User: The target is the crossover junction endodeoxyribonuclease RuvC from Leptospirillum.

Target sequence: MSPSLHEVNPLLRNNPRQAVLGVDPGLAATGFAVLEGPSLDRLRVLAQGTVRTDSTLPVSRRIGLLFDRLDALLSEYPVKGIALEDHFSRRASPGAGLMLGPVVGIVALLADRHGVPLLPISPRELKHRITGTGAASKEAVQNALSVWLGAGLRIGSTHEGDAMGLAFLGYSRMVAP

Starting binder: DVEEIKKLVKEFYKKKNKEYPIKNDEQFDKFFKAFVKEYGISKEVASNVYMFIFALVYTLARQ

Predicted starting complex, target first:
Amino acid sequence: MSPSLHEVNPLLRNNPRQAVLGVDPGLAATGFAVLEGPSLDRLRVLAQGTVRTDSTLPVSRRIGLLFDRLDALLSEYPVKGIALEDHFSRRASPGAGLMLGPVVGIVALLADRHGVPLLPISPRELKHRITGTGAASKEAVQNALSVWLGAGLRIGSTHEGDAMGLAFLGYSRMVAP
Amino acid sequence: DVEEIKKLVKEFYKKKNKEYPIKNDEQFDKFFKAFVKEYGISKEVASNVYMFIFALVYTLARQ
Repeated sequence: MSPSLHEVNPLLRNNPRQAVLGVDPGLAATGFAVLEGPSLDRLRVLAQGTVRTDSTLPVSRRIGLLFDRLDALLSEYPVKGIALEDHFSRRASPGAGLMLGPVVGIVALLADRHGVPLLPISPRELKHRITGTGAASKEAVQNALSVWLGAGLRIGSTHEGDAMGLAFLGYSRMVAP
Repeated sequence: DVEEIKKLVKEFYKKKNKEYPIKNDEQFDKFFKAFVKEYGISKEVASNVYMFIFALVYTLARQ
């Protein structure tokens, strides 16, 4: 049978979008990527970048800047889930490791405010699903992402690459029951 | 060559899907290991194409 009619139907192109925001948290530099598409093999990058905050600013101001930038992304794009590093699956610690830094707290708050699930991804799982090994170098991760994305897109920093990988894997978890 | 790899993956998927379902991460890792062995793919190339093949096989399994 040909692809299902609603998969190729032009009118269905305006139906609910499947987009995931990936966040590589860091107070000084937070990587982000928004991936969208009908399927894992047809994702496109709607947004990518690094939010940088000046270390000479008060922490409260840096937190506010990060919150505002991520909130704007969630308001601009039809994000259905937010993927970030999962400290629980990697550590057996009291308090669950969720609040290792303020950026993780910001992302959790924004997920709640926007009514979207938080998709925890362990660092080892991320490397494994991008390269096939949990021991991959940053270069190996970026090379694999480049092959997957194809020609024409550049990954501007390791933070953006990690965020893209998080969004990719978050998407796979969101759309694969 | 990405297009050649895509053709080989689709061909190998049709063969392996007759034997067992490829629907979760563990089953994919088995498939990928078998694919790498069948076509003599180096460790470096395997790492570079893993994500691409994962996305492709995942999509094929949903059809």

Expert: All structures and binding changes here are computational predictions, not experimental observations.

User: Binder I22, in a loop, has no steady target contact, and L56 in helix 3 grazes target D41. Is I22V with L56T a gain or a loss for binding?

Expert: A predicted gain, and this becomes the working design. T56 still only grazes target D41, and binder D29 loses its salt bridge to target R129, so the contacts don't explain the improvement.

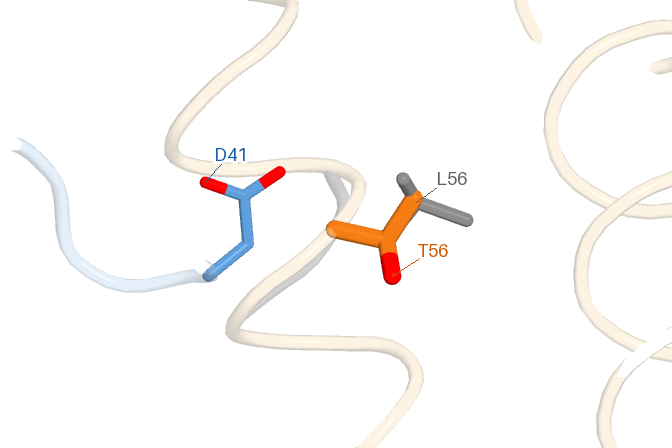
L56T beside target D41, with the old side chain gray, the new orange and the target blue. Each close-up shows one of several predicted models, with close polar atoms joined by dashes; only those that persist from model to model count as bonds in the text.

User: Binder D25 in helix 2 forms salt bridges with target R129 and R173. In helix 3, M51 nestles against target I130, L145, W148 and F168, F52 brushes target V147 and W148, and F54 meets target L40, R129 and F168. How would D25A, M51Q, F52I and F54Y change the interaction?

Expert: They would greatly weaken it in the model. Q51 hydrogen-bonds to target W148 but loses L145, and A25 forms no salt bridges. A polar amide probably suits that hydrophobic patch poorly, though no mutation is isolated.

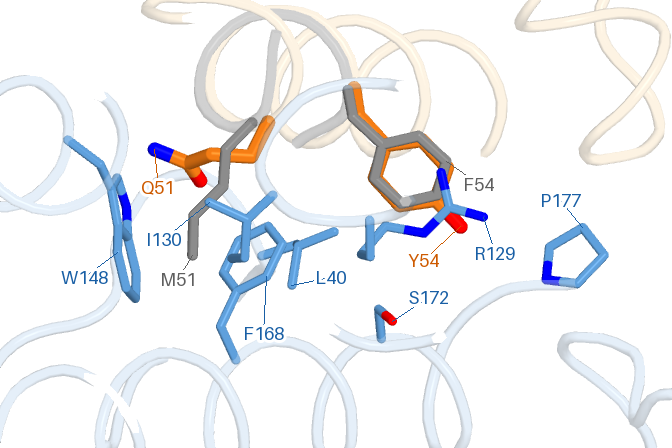
M51Q and F54Y among target L40, R129, I130, W148 and F168.

User: Binder F28 skims target R129, and A55 sits against target L40, D41 and F168. Is the F28I, A55V variant a stronger binder than the working design?

Expert: No, it is predicted to be weaker. V55 adds target W148, but I28 has no steady contact, and binder Y50 loses its hydrogen bond to target R129. Valine's bulk may nudge helix 3 out of place.

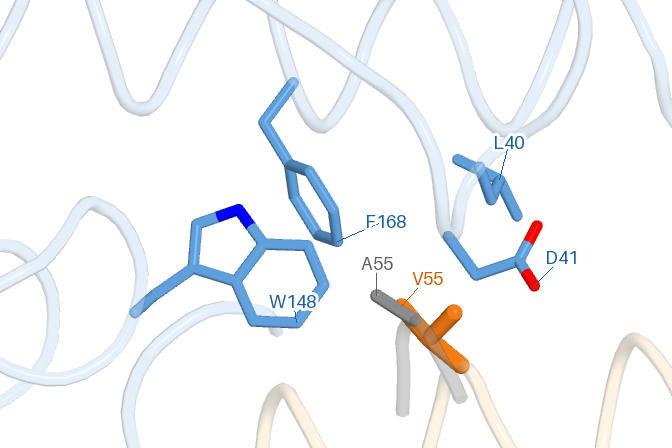
A55V with target L40, D41, W148 and F168.

User: Binder Y50 lies along target R129, T131 and G132. V2 and V49 graze target V147, and R62 grazes target P177. Do V2F, V49A, Y50V and R62D bring a gain or a loss?

Expert: A large predicted loss, with no reliable placement of the binder. Valine probably cannot replace tyrosine's broad ring and hydrogen bond, although the other mutations may contribute.

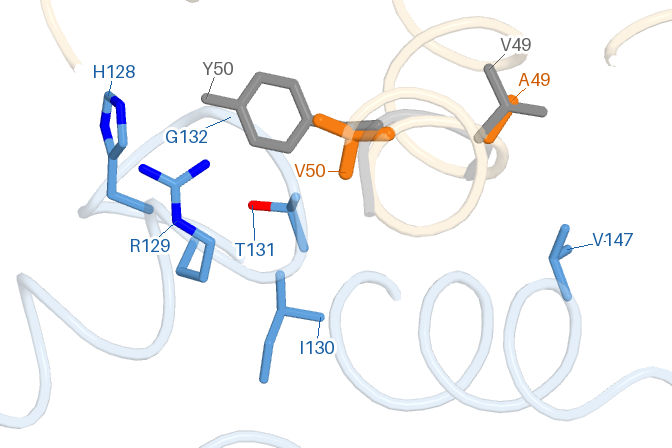
Y50V and V49A overlaid on the earlier pose, near target R129, T131 and V147.

User: Binder M51 fills the patch around target I130, while Y58 rests on target L40 and S172, hydrogen-bonding to the serine's backbone. What would M51F with Y58N do?

Expert: It would sharply weaken predicted binding, leaving the bound arrangement uncertain. A rigid ring may not fit where methionine bends, and asparagine offers less packing surface than tyrosine.

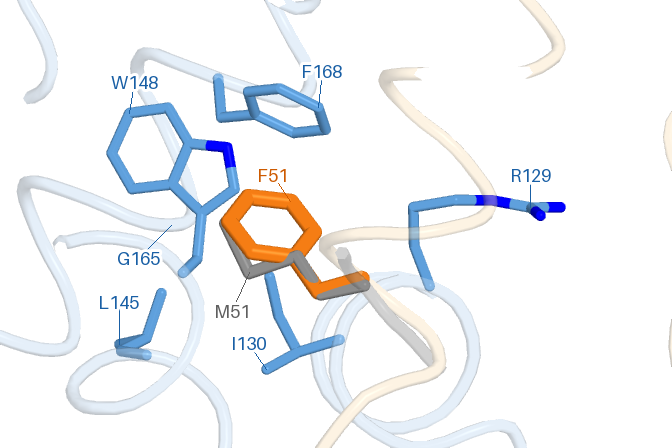
M51F amid target I130, L145, W148 and F168.

User: Binder A46 lightly touches target T131, and Y58 leans on target L40 and S172. Does A46V with Y58W bind more strongly?

Expert: No, far more weakly, by prediction. W58 keeps the packing but loses the hydrogen bond, and V46 makes no steady contact. Tyrosine's hydroxyl or size may matter, but either mutation could be responsible.

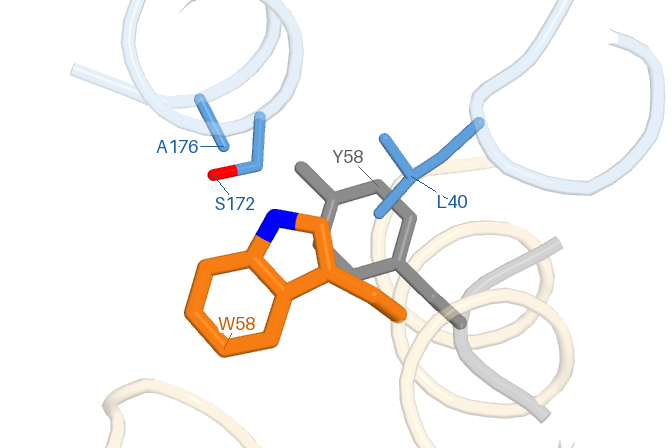
Y58W beside target L40, S172 and A176.

User: Binder D25 pairs with target R129 and R173, and S47 skims target I130, T131, A140 and A144. Is D25Y with S47Q a gain or a loss?

Expert: Seemingly neither; the prediction is a wash, so the working design stays. Y25 lies against target R129 and L169 and hydrogen-bonds to S172, while binder D29 regains its salt bridge. These contacts may offset the lost charge pairs.

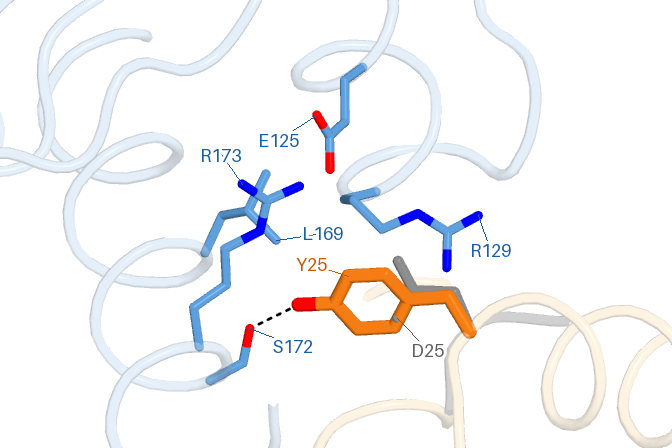
D25Y with target R129, L169, S172 and R173.

User: Binder S47 has only those light contacts, and A55 tucks against target L40, D41 and F168. How would S47L with A55K change things?

Expert: Modelled binding would be much weaker, with no dependable pose. Lysine could in principle pair with target D41, but is probably too long for this space.

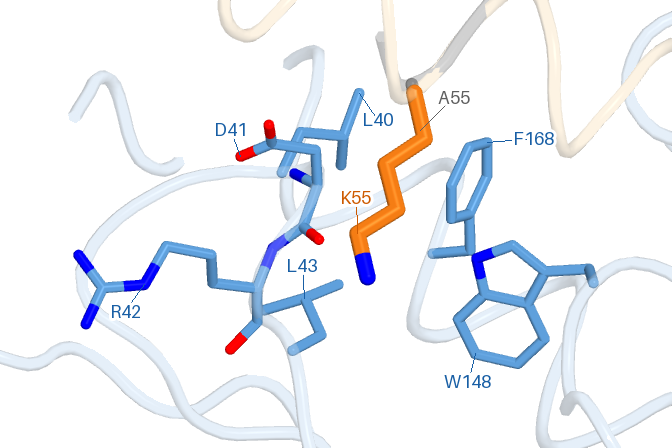
A55K overlaid on the earlier pose, near target L40, D41 and F168.

User: Binder D25 and F54 both contact target R129, while N48 and F52 graze the target helix bearing V147. Is the D25T, N48M, F52M, F54R variant stronger?

Expert: No, it is computed to be far weaker. M48 gains packing against target N143 and V147, but T25 lacks the salt bridges and R54 brings positive charge near target R129. Repulsion plausibly contributes.

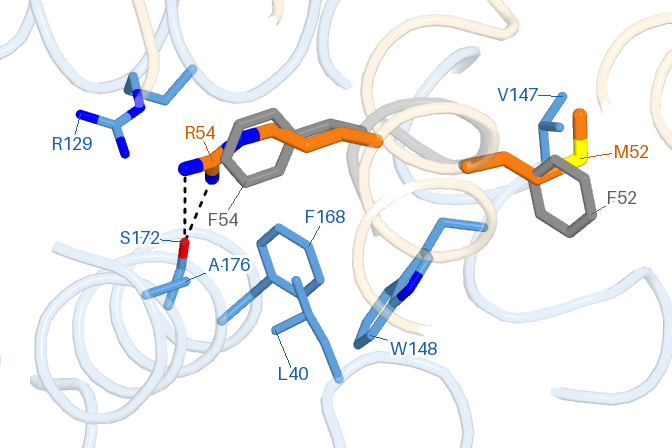
F54R and F52M near target R129, W148, F168 and S172.

User: Binder K16 in helix 1 has no steady contact, and F52 brushes target V147 and W148. Is K16Y with F52V a gain or a loss?

Expert: A predicted gain, and both mutations join the working design. V52 settles against target W148, binder D29 again pairs with target R129, and Y16 makes no steady contact. The smaller valine may let helix 3 seat better, though an indirect effect of Y16 is possible.

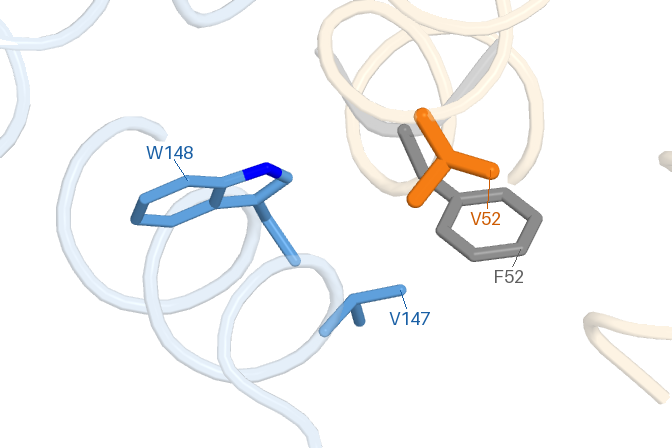
F52V beside target V147 and W148.

User: Binder V49 grazes target V147, and M51 still contacts target I130, L145, W148 and F168. How would V49M with M51Y affect binding?

Expert: It would be expected to weaken greatly, and no convincing pose emerges. As with phenylalanine, a ring at binder position 51 may be the wrong shape.

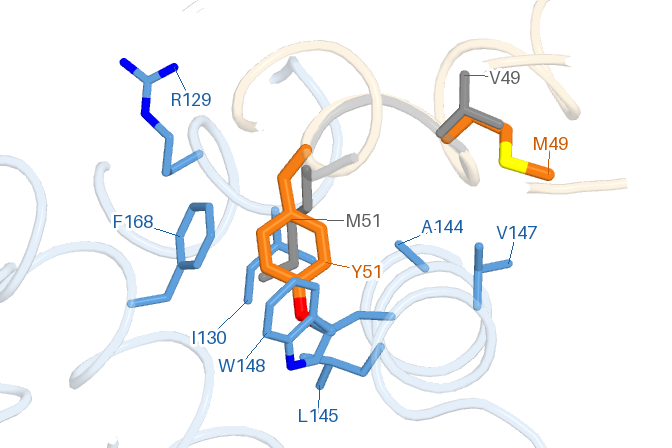
M51Y and V49M among target I130, L145, V147 and W148.

User: Binder D29 hydrogen-bonds to target H128 and pairs with target R129, while M51 occupies its hydrophobic patch. Is D29Y with M51W stronger?

Expert: No, far weaker in the prediction, with the binder's position unresolved. Tryptophan probably overfills the patch, and removing the aspartate's charge may add to the cost.

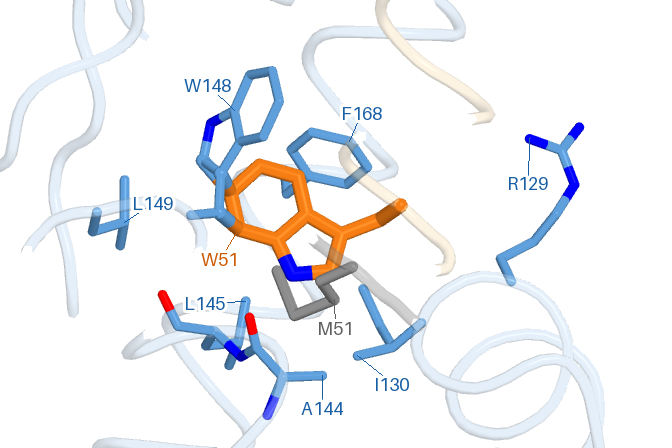
M51W amid target I130, L145, W148 and F168.

User: Binder V52 rests on target W148, and A55 on target L40, D41 and F168. Is V52F with A55F a gain or a loss?

Expert: A large computed loss. The binder shifts, F55 trades target L40 and F168 for L11 and W148, and binder D25 loses packing against target R129. Since earlier designs accommodate F52, crowding at position 55 is the likelier cause.

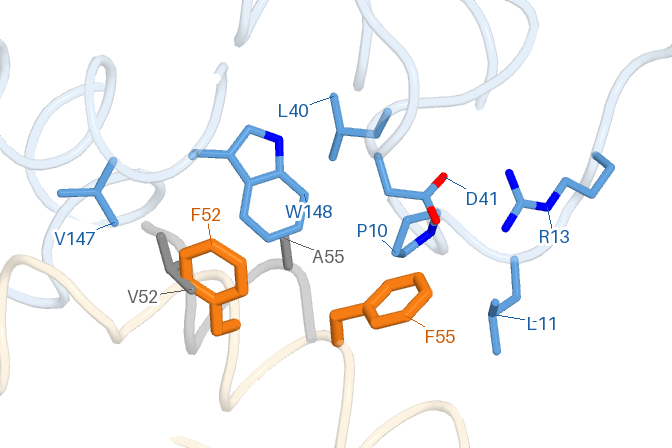
A55F and V52F near target L11, D41, V147 and W148.

User: Binder D25 bridges target R129 and R173, S47 and N48 skim the surface around target A144, and R62 lies on target A176. What would D25S, S47N, N48Y and R62I do?

Expert: They would markedly weaken predicted binding. S25 makes just a hydrogen bond to target R129, Y48 meets target N143, and I62 meets target P177. Unlike tyrosine at position 25, serine may offer too little packing to offset the missing salt bridges, though the other mutations cloud this.

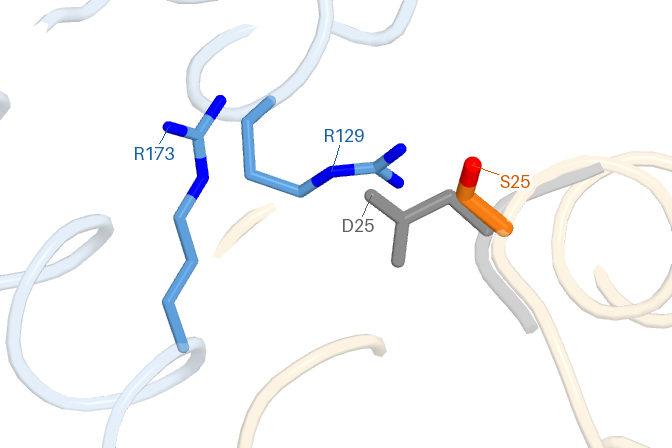
D25S with target R129 and R173.

User: Binder D25 holds those arginines, V52 touches target W148, F54 target L40 and F168, and R62 target A176. Is the D25N, V52S, F54P, R62V variant stronger?

Expert: No, it is modelled as far weaker and cannot be placed reliably. Proline probably disrupts helix 3, on top of lost charge and hydrophobic surface.

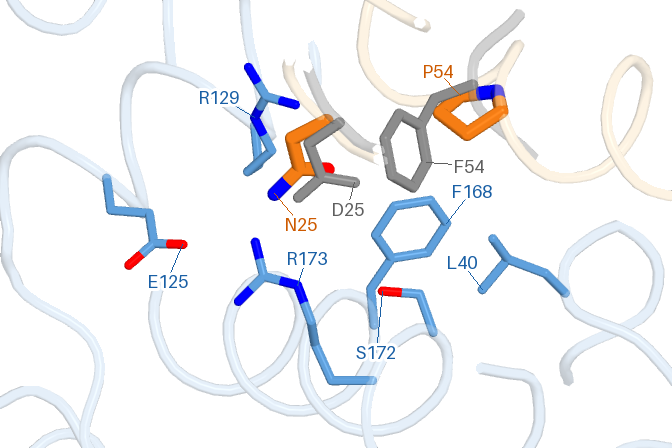
D25N and F54P overlaid on the earlier pose, near target L40, R129, F168 and R173.

User: Binder Y50 spans target H128 through G132, S47 grazes target T131, V49 grazes target V147, and R62 meets target A176. Are S47D, V49N, Y50E and R62L a gain or a loss?

Expert: A heavy predicted loss, without a trustworthy pose. Even near target R129, glutamate's charge probably cannot replace the ring's wide contact, although Y50E is not isolated.

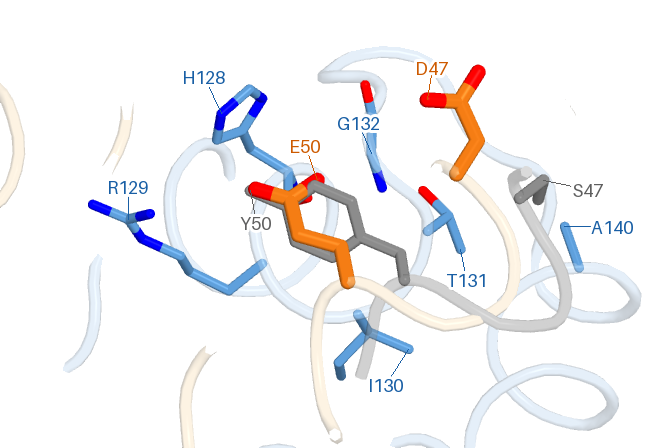
Y50E and S47D beside target H128 through G132 and A140.

User: Binder F54 lies against target L40 and F168, T56 grazes target D41, and binder V22 and V57 lack steady contacts. How would V22I, F54E, T56A and V57A change the interaction?

Expert: They would strengthen it in the model, and all four enter the working design. E54 forms a salt bridge with target R129 while still touching F168, and binder R62 gains hydrogen bonds to target S172. Charge complementarity is a plausible reason, consistent with the loss in the F54R variant, but the mutations share the credit.

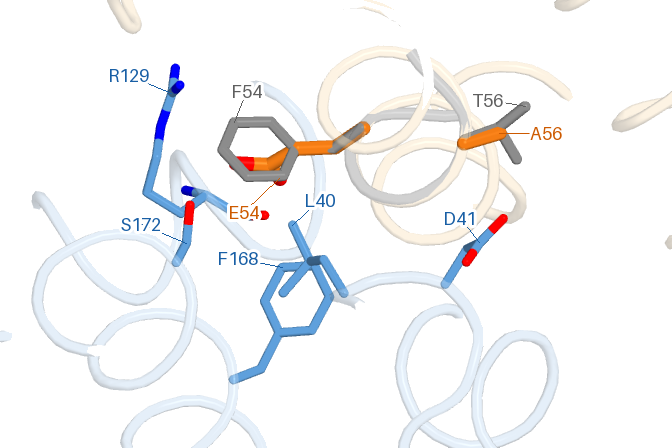
F54E and T56A with target L40, D41, R129 and F168.

User: Which design is best overall?

Expert: The current working design, predicted to bind far better than the start. It carries K16Y, F52V, F54E, L56A and V57A, with position 22 back to isoleucine.

Final binder: DVEEIKKLVKEFYKKYNKEYPIKNDEQFDKFFKAFVKEYGISKEVASNVYMVIEAAAYTLARQ

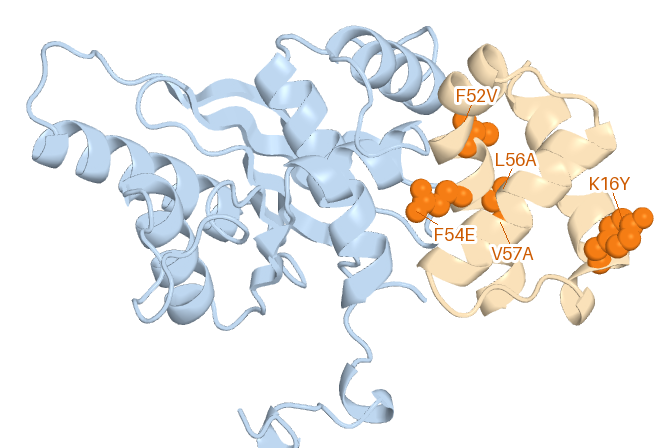
The final complex, with the target pale blue, the binder pale orange and side chains differing from the start as orange spheres.

User: What does this target want from a binder?

Expert: The predictions favor a closely fitting helix 3: a broad aromatic Y50 along target H128 through G132, flexible, hydrophobic M51 against target I130, L145, W148 and F168, compact V52 on target W148, and tiny A55 beside target L40. Further along, binder Y58 covers target L40, while binder T59 and R62 hydrogen-bond to target D41 and S172, respectively.

They also favor acidic residues at binder positions 25, 29 and 54 around target R129, though tyrosine appears tolerable at 25. They disfavor rings or glutamine at 51, larger residues at 55, arginine or proline at 54, and replacing the tyrosines at 50 and 58. Because every variant combines mutations, these single-position preferences remain inferences.